# Fitting a helical minibinder to a bacterial immunity-domain protein

The target is a bacterial Immunity protein 63 domain-containing protein: MKTLAEIEAEVARLSERIAAPGNAYPTFGYSADFARPHIEIGGGQYHYVAVERGTEVFRKSTSDLDELLYWIFDGVTFSMACAYELEHRIPGQDFRRLMFSKRVELLTSIDPDMGRRGKEQIAETLRNAPFNDDRA

The starting design is a 69-residue minibinder with three helices: MSKEEIAKEQVAESLYEIRKLFSDVPPEVVRNIVDKIVKKYYEELLRFSSLWEVMYFLYLEVKKELKKQ

Structure prediction before any mutation:
Amino acid sequence: MKTLAEIEAEVARLSERIAAPGNAYPTFGYSADFARPHIEIGGGQYHYVAVERGTEVFRKSTSDLDELLYWIFDGVTFSMACAYELEHRIPGQDFRRLMFSKRVELLTSIDPDMGRRGKEQIAETLRNAPFNDDRA
Amino acid sequence: MSKEEIAKEQVAESLYEIRKLFSDVPPEVVRNIVDKIVKKYYEELLRFSSLWEVMYFLYLEVKKELKKQ
């Protein structure tokens, strides 16, 4: 199992690959409230946790560091891809086109396995809700 | 986990990401809007298959609500 300091260093290293903003990261070992995720270690697992108004509102746990890292960067890349779409919006086009493309680009730049997972999740989403430019 | 518990957790997980996208809006205003959306669209939220579908839906609906204000 990695320590909190080792996880923080790895998150910082990977975040540089996509120039993630400073508020993109979880906190490590403590809660900043306001639903900001934080990392805890206990019981042989990594925990991805958030507190809102002093109450724990989610907790996801894994013994797999790669799964923890995916949870962290899934959030980081989502908000970055949304920001990218807002900046580059194409009227009359389903905004998910730019957002999904940018998210996969970002995830792949972090780690090819994350990029592959992102593509698979997008493919599943599109099977259920194909792109529709009429909703743009 | 039940569909209700999964959806609740996904909304909670989305909240910080949504706040970052609307950083010029007070965080409690964003929270109140998200609560309103969750109440109004409860059944739709149960049908999403992934976290980022929930995040994307919430982003859209928060954006719409802020335009009204």

One side of the target's site is built from loops and strands, with exposed Phe34, Val57 and Phe58 among the charged Asp33, Glu52 and Arg53. The other side is mostly helical, offering polar Asn23 and Ser79 and a hydrophobic patch around Phe78, Cys82, Leu86, Phe95 and Met99.

All structures and binding effects here are computed, not measured. Each trial mutates the working design, meaning the best one so far, and is compared with it.

## Helices 1 and 3 across the site

Trial 1: What happens with K20D in binder helix 1 and Y59F in helix 3?

Result: The variant is predicted to bind far worse and is dropped. Originally, binder Lys20 rests against target Asn23 and hydrogen-bonds to Ser79, while binder Tyr59 lies on target Leu86 and Phe95. With one charge reversed and a hydroxyl removed, the binder cannot be placed reliably, so there are no new contacts to interpret.

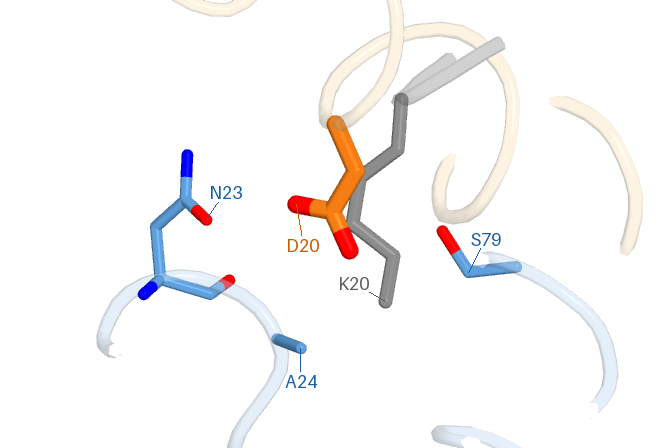
K20D beside target Asn23, Ala24 and Ser79, with the old side chain gray, the new one orange and target residues blue. The close-ups each come from a single predicted structure, whose polar contacts are dashed; the text goes by what most predictions agree on, which may be fewer bonds.

Trial 2: How does Y59F fare alongside E9D in helix 1?

Result: Predicted binding is about the same, and the starting design stays. The shorter binder Asp9 leaves target Phe58 and only grazes Val57. Binder Phe59 keeps target Leu86 and trades Phe95 for Cys82. Since Y59F is tolerated here, K20D is the likelier cause of the previous loss.

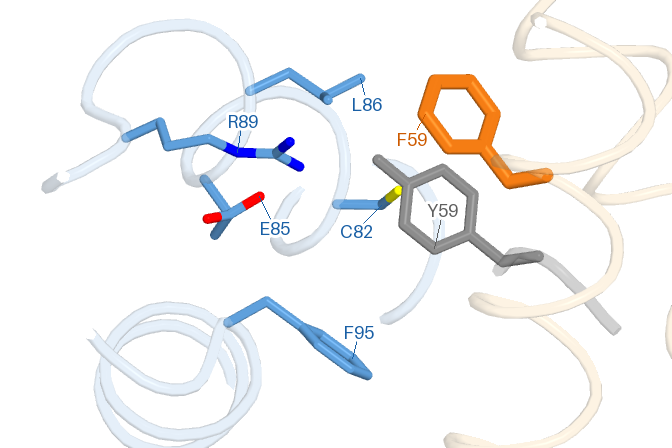
Y59F with target Cys82, Leu86 and Phe95.

Trial 3: What do Y16H and K20N in helix 1 do together with M55V in helix 3?

Result: The modelled interface improves greatly, and all three mutations enter the working design. Binder His16 covers target Ala35, Arg36 and Pro37 as tyrosine did, but gives up the hydrogen bond to the Asn23 backbone and forms a backbone-to-backbone bond with target Phe34. Binder Asn20 takes over the bond to Asn23, whereas lysine bonded to target Ser79. Binder Val55 only brushes target Phe78, where methionine packed.

The binder also shifts, so that its Arg31 gains a salt bridge to target Asp33 while its Glu13 loses one to target Lys60. Smaller side chains may allow a better seat against the loop, though no single mutation can take the credit.

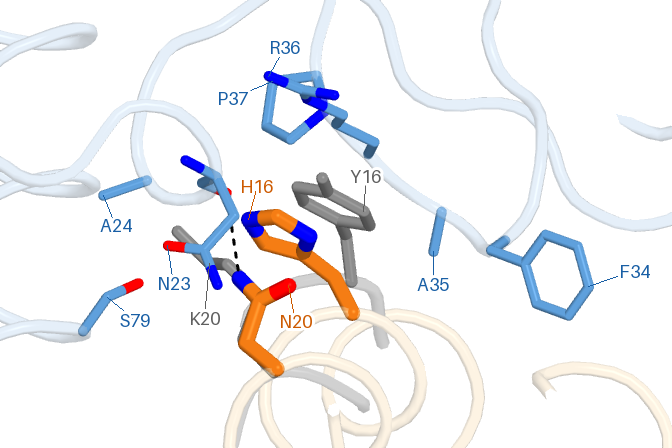
Y16H and K20N with target Asn23, Phe34 through Pro37, and Ser79.

## Helix 2 and the target's charged loops

Trial 4: What is the effect of R19E in helix 1 with P27A in helix 2?

Result: This pair is predicted to bind far worse and is discarded. Both positions still touch target Phe34, and binder Arg19's unfavorable proximity to target Arg36 is gone, so the local contacts do not explain the loss. The cost may lie elsewhere: binder His16 loses its backbone bond, and binder Ala12 and Glu13 come away from target Val57 and Phe58.

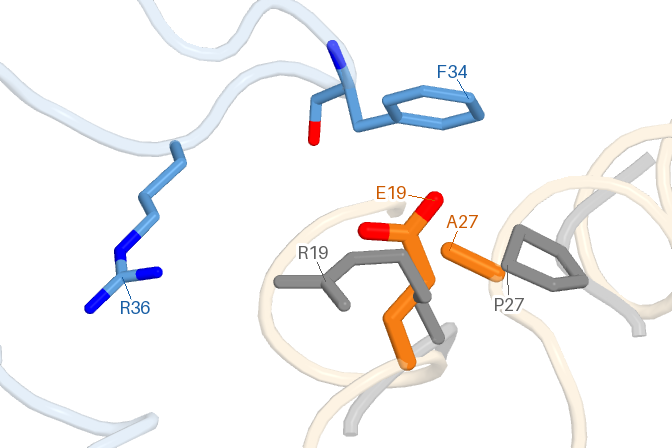
R19E and P27A near target Phe34 and Arg36.

Trial 5: What about R31Q in helix 2 with L51F in helix 3?

Result: The modelled interface deteriorates sharply, and neither mutation is kept. In the working design, binder Arg31 forms salt bridges with target Asp33 and Glu52 and leans on Phe34 and Arg53, while binder Leu51 meets target Phe78. The variant has no dependable binding position. Neutral glutamine cannot make those bridges, but the bulkier phenylalanine could also be responsible.

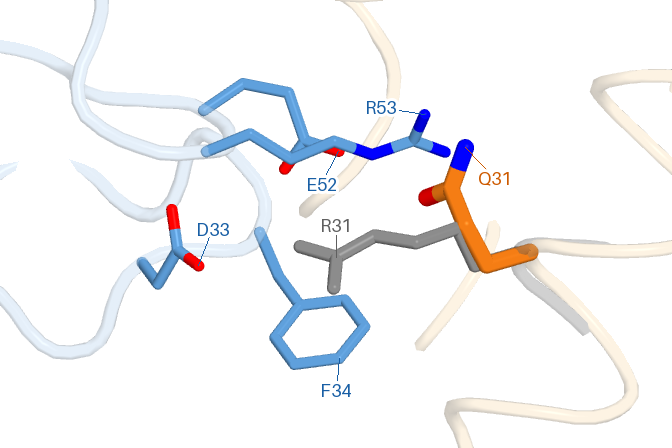
R31Q, overlaid on the working design's pose, with target Asp33, Phe34, Glu52 and Arg53.

Trial 6: How do E17L in helix 1 and E28Q and D35E in helix 2 combine?

Result: The combination is predicted to bind worse and is set aside. Binder Leu17 still touches target Phe78 and Ser79 but lacks glutamate's hydrogen bond to the serine. Binder Glu35 retains the salt bridge to target Arg53 while approaching the like-charged target Glu52, and binder position 28 stays peripheral. Binder His16 again loses its backbone bond, leaving several possible causes.

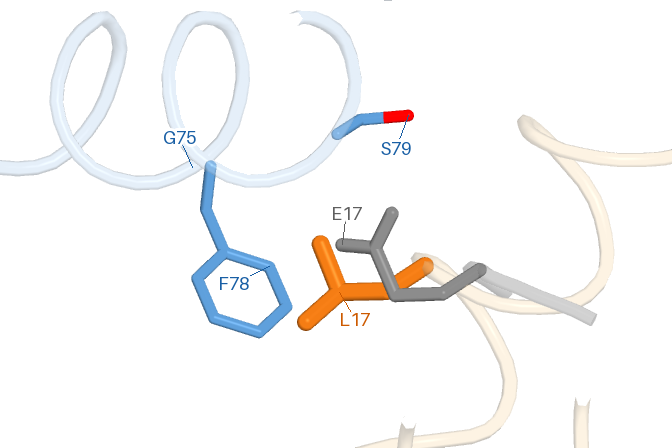
E17L next to target Gly75, Phe78 and Ser79.

Trial 7: What if D35E is paired with R31Y on the same helix?

Result: Predicted binding is far worse, so the working design stands. No trustworthy arrangement of the complex emerges. Tyrosine lacks the charge that binder Arg31 offers target Asp33 and Glu52, which plausibly matters more than lengthening the acid at binder position 35.

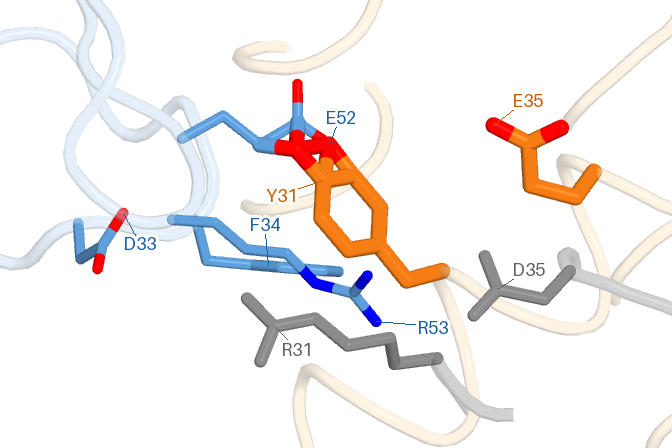
R31Y and D35E with target Asp33, Phe34, Glu52 and Arg53.

Trial 8: What follows from E9V in helix 1 plus R31E and D35V in helix 2?

Result: This variant is predicted to bind far worse and is not retained. Its placement is too uncertain to read contacts from. Binder Glu9 had little contact to lose, but in the old pose binder Glu31 would face the target's acids, and binder Val35 could not pair with target Arg53. Mismatched charge is a reasonable explanation.

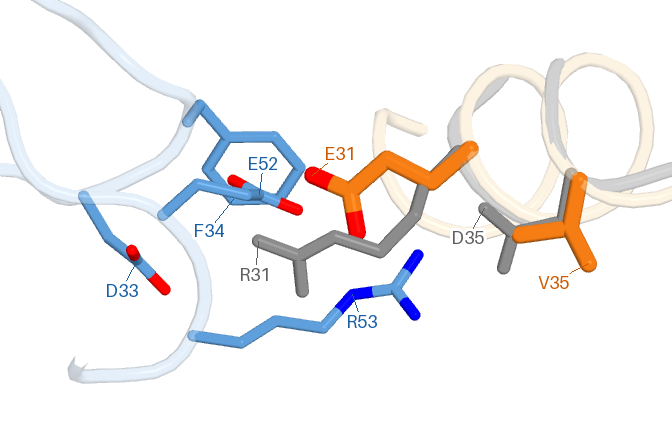
R31E and D35V, overlaid on the working design's pose, with target Asp33, Glu52 and Arg53.

Trial 9: How does the design respond to H16Y in helix 1 and R31K in helix 2?

Result: The modelled interface deteriorates greatly, and both mutations are dropped. Binder Lys31 is still positive, yet it touches target Glu52 without forming arginine's salt bridges. Binder Tyr16 bonds to the backbone of target Asn23 instead of Phe34, binder Asn20 loses its own bond to Asn23, and the pose shifts. Either mutation could contribute.

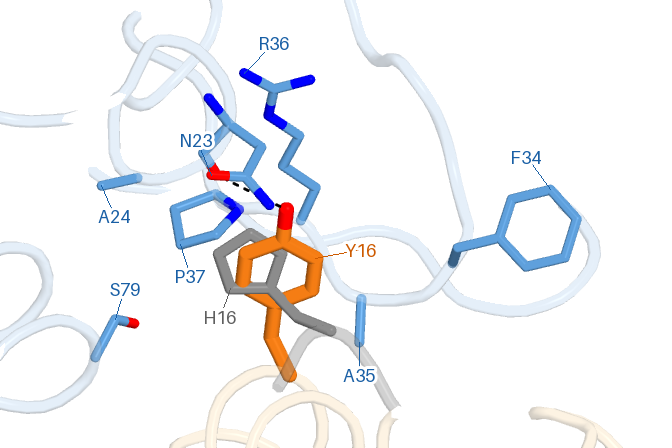
H16Y with target Asn23, Phe34 through Pro37, and Ser79.

## Helix 3 and the hydrophobic patch

Trial 10: What does Y56F in helix 3 do in company with R31K?

Result: The pair is predicted to bind far worse and is left behind. Without its hydroxyl, binder residue 56 loses a hydrogen bond to target Arg89 and lies against Leu86 and Phe95. Binder Lys31 again makes no salt bridge, and binder His16 loses its backbone bond. Arginine's broad guanidinium group may span target Asp33 and Glu52 in a way lysine cannot, although R31K is never tested alone.

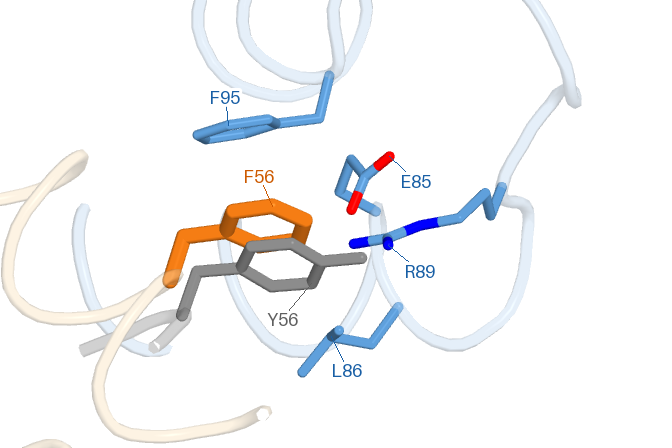
Y56F among target Glu85, Leu86, Arg89 and Phe95.

Trial 11: What comes of P27K in helix 2 and W52E in helix 3?

Result: The variant is predicted to bind better and becomes the working design. Binder Lys27 touches target Phe34, as proline did. Binder Glu52 keeps tryptophan's contacts with target Phe78, Phe95 and Met99 and adds Arg96 and Phe100, while binder Tyr56 loses its bond to target Arg89. Glutamate's methylene groups may pack while its charge suits the nearby Arg96, but no salt bridge appears, and the gain could come from either mutation.

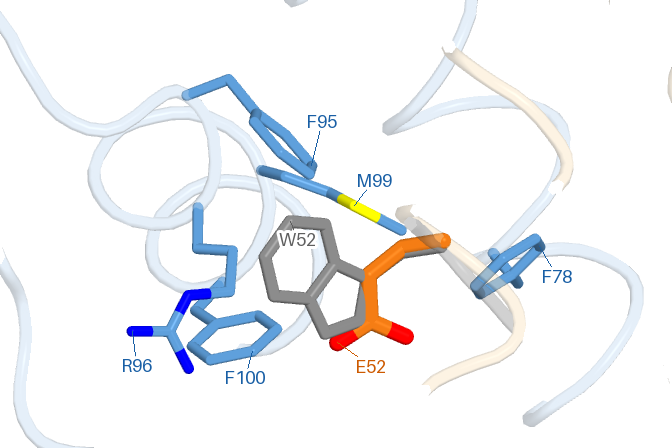
W52E with target Phe78, Phe95, Arg96, Met99 and Phe100.

Trial 12: How do H16Y in helix 1 and E52F in helix 3 perform?

Result: The modelled interface deteriorates, so neither is adopted. Binder Phe52 stays on the hydrophobic patch, gaining target Cys82 but losing Arg96 and Phe100. Binder Tyr16 once more exchanges the backbone bond with target Phe34 for a bond to Asn23. That exchange accompanies both returns to tyrosine, suggesting that histidine suits this loop better.

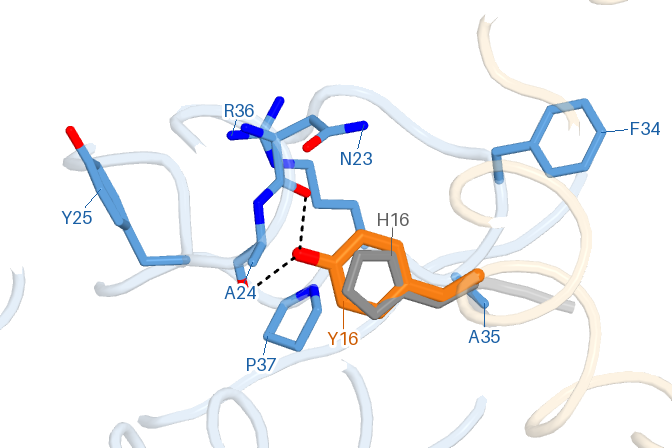
H16Y beside target Asn23 through Tyr25 and Phe34 through Pro37.

## Helix 1 along the target's strands

Trial 13: What happens when helix 1 takes A12R, L15F and E17P?

Result: Predicted binding is essentially unchanged, and the mutations are not carried forward. Binder Arg12 keeps alanine's contact with target Val57 and adds hydrogen bonds to target Thr55 and the Glu52 backbone. Binder Phe15 has the same partners as leucine. Binder Pro17 loses the bond to target Ser79, which binder Asn20 picks up at the expense of its bond to target Asn23. Gains and losses may cancel, especially as proline tends to strain helices.

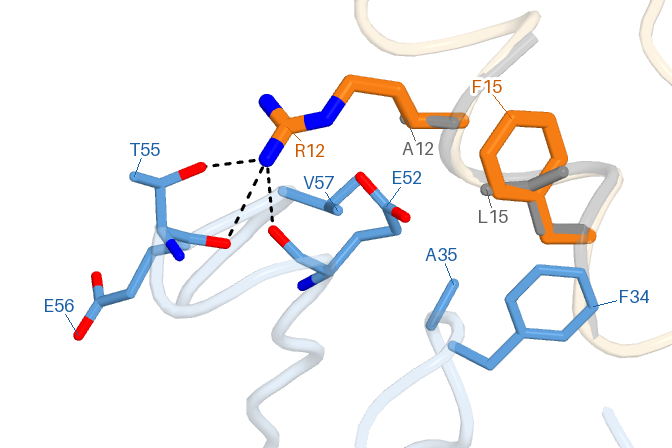
A12R and L15F with target Phe34, Glu52, Thr55 and Val57.

Trial 14: What about A12L and E13L in helix 1 with D35K in helix 2?

Result: The variant is predicted to bind about equally well, and the working design stays. The leucines preserve the old strand contacts, with binder Leu12 adding target Glu52 and binder Leu13 adding target Val57. Binder Lys35 replaces the salt bridge to target Arg53 with a like-charge encounter. Either the extra packing compensates or that bridge matters little.

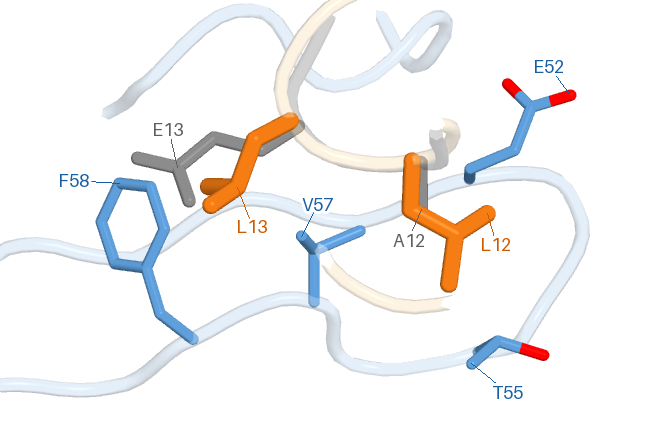
A12L and E13L against target Glu52, Thr55, Val57 and Phe58.

## The strand edge and the surface around target Phe95

Trial 15: What is the effect of E9K in helix 1 with Y56M in helix 3?

Result: The modelled interface improves, and both mutations join the working design. Binder Lys9 settles against target Val57, which glutamate only skimmed, and binder Glu13 now reaches it too. Binder Met56 gives up tyrosine's hydrogen bond to target Glu85 and its contact with Arg89, keeps Cys82, Leu86 and Phe95, and adds Met99. A flexible, nonpolar side chain may fit this patch better, though the mutations' effects cannot be separated.

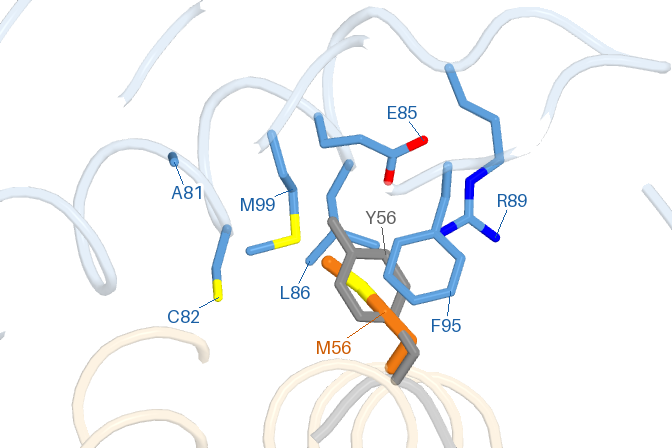
Y56M with target Cys82, Glu85, Leu86, Arg89, Phe95 and Met99.

Trial 16: How do A7L, K27E and M56E, one in each helix, fare together?

Result: The variant is predicted to bind worse and is discarded. Binder position 7 has no consistent target contact either way, and position 27 remains on target Phe34. Binder Glu56 gains a salt bridge to target Arg89 but loses Cys82, Leu86 and Met99. The ion pair probably fails to repay the lost packing, although the other mutations may contribute.

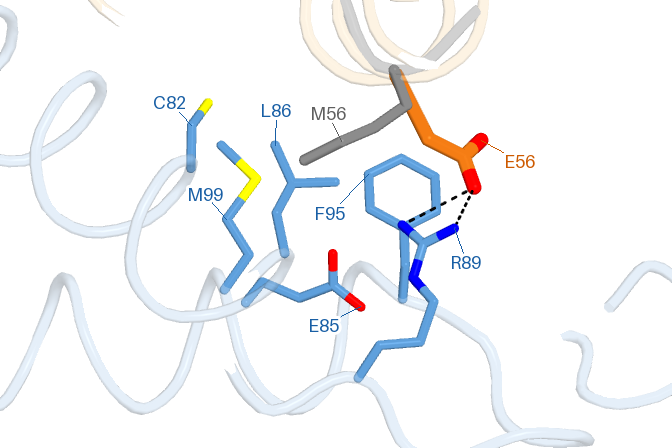
M56E with target Cys82, Leu86, Arg89, Phe95 and Met99.

## The whole interface

The best design carries E9K, Y16H, K20N, P27K, W52E, M55V and Y56M. It is predicted to bind far better than the start, and its interface is modelled with confidence.

Its sequence is: MSKEEIAKKQVAESLHEIRNLFSDVPKEVVRNIVDKIVKKYYEELLRFSSLEEVVMFLYLEVKKELKKQ

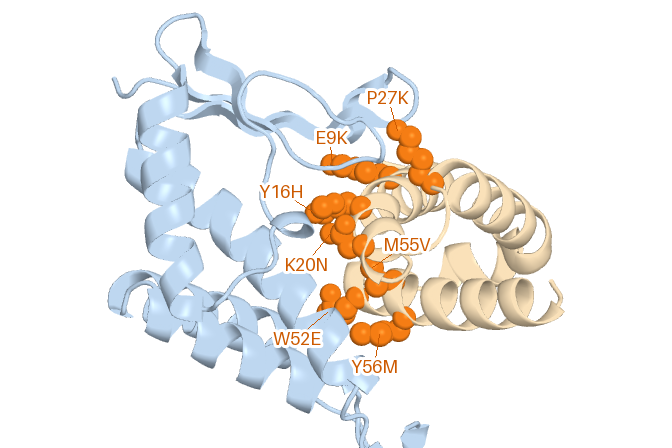
The final complex, with the target pale blue, the binder pale orange and side chains that differ from the start as orange spheres.

At the target's loops, the predictions favor binder Arg31, bridging target Asp33 and Glu52. They also favor binder His16, with its backbone bonded to target Phe34, and a neutral, polar binder Asn20 beside target Asn23.

On the target's helices, they favor a flexible, nonpolar binder Met56, with binder Leu21, Leu51, Val55 and Tyr59 supplying further packing. Glutamate at binder position 52 appears in better-predicted designs than either aromatic residue tried there. Binder positions 9, 12 and 13 along the strands seem more permissive, and extra contacts there do not guarantee a predicted gain.

The predictions argue against replacing binder Arg31, even with lysine, against acids at binder positions 19, 20 and 56, and against changes that break the His16 backbone bond. Because every trial combines mutations, these preferences are inferences, with the repeated patterns at binder Arg31 and His16 the best supported.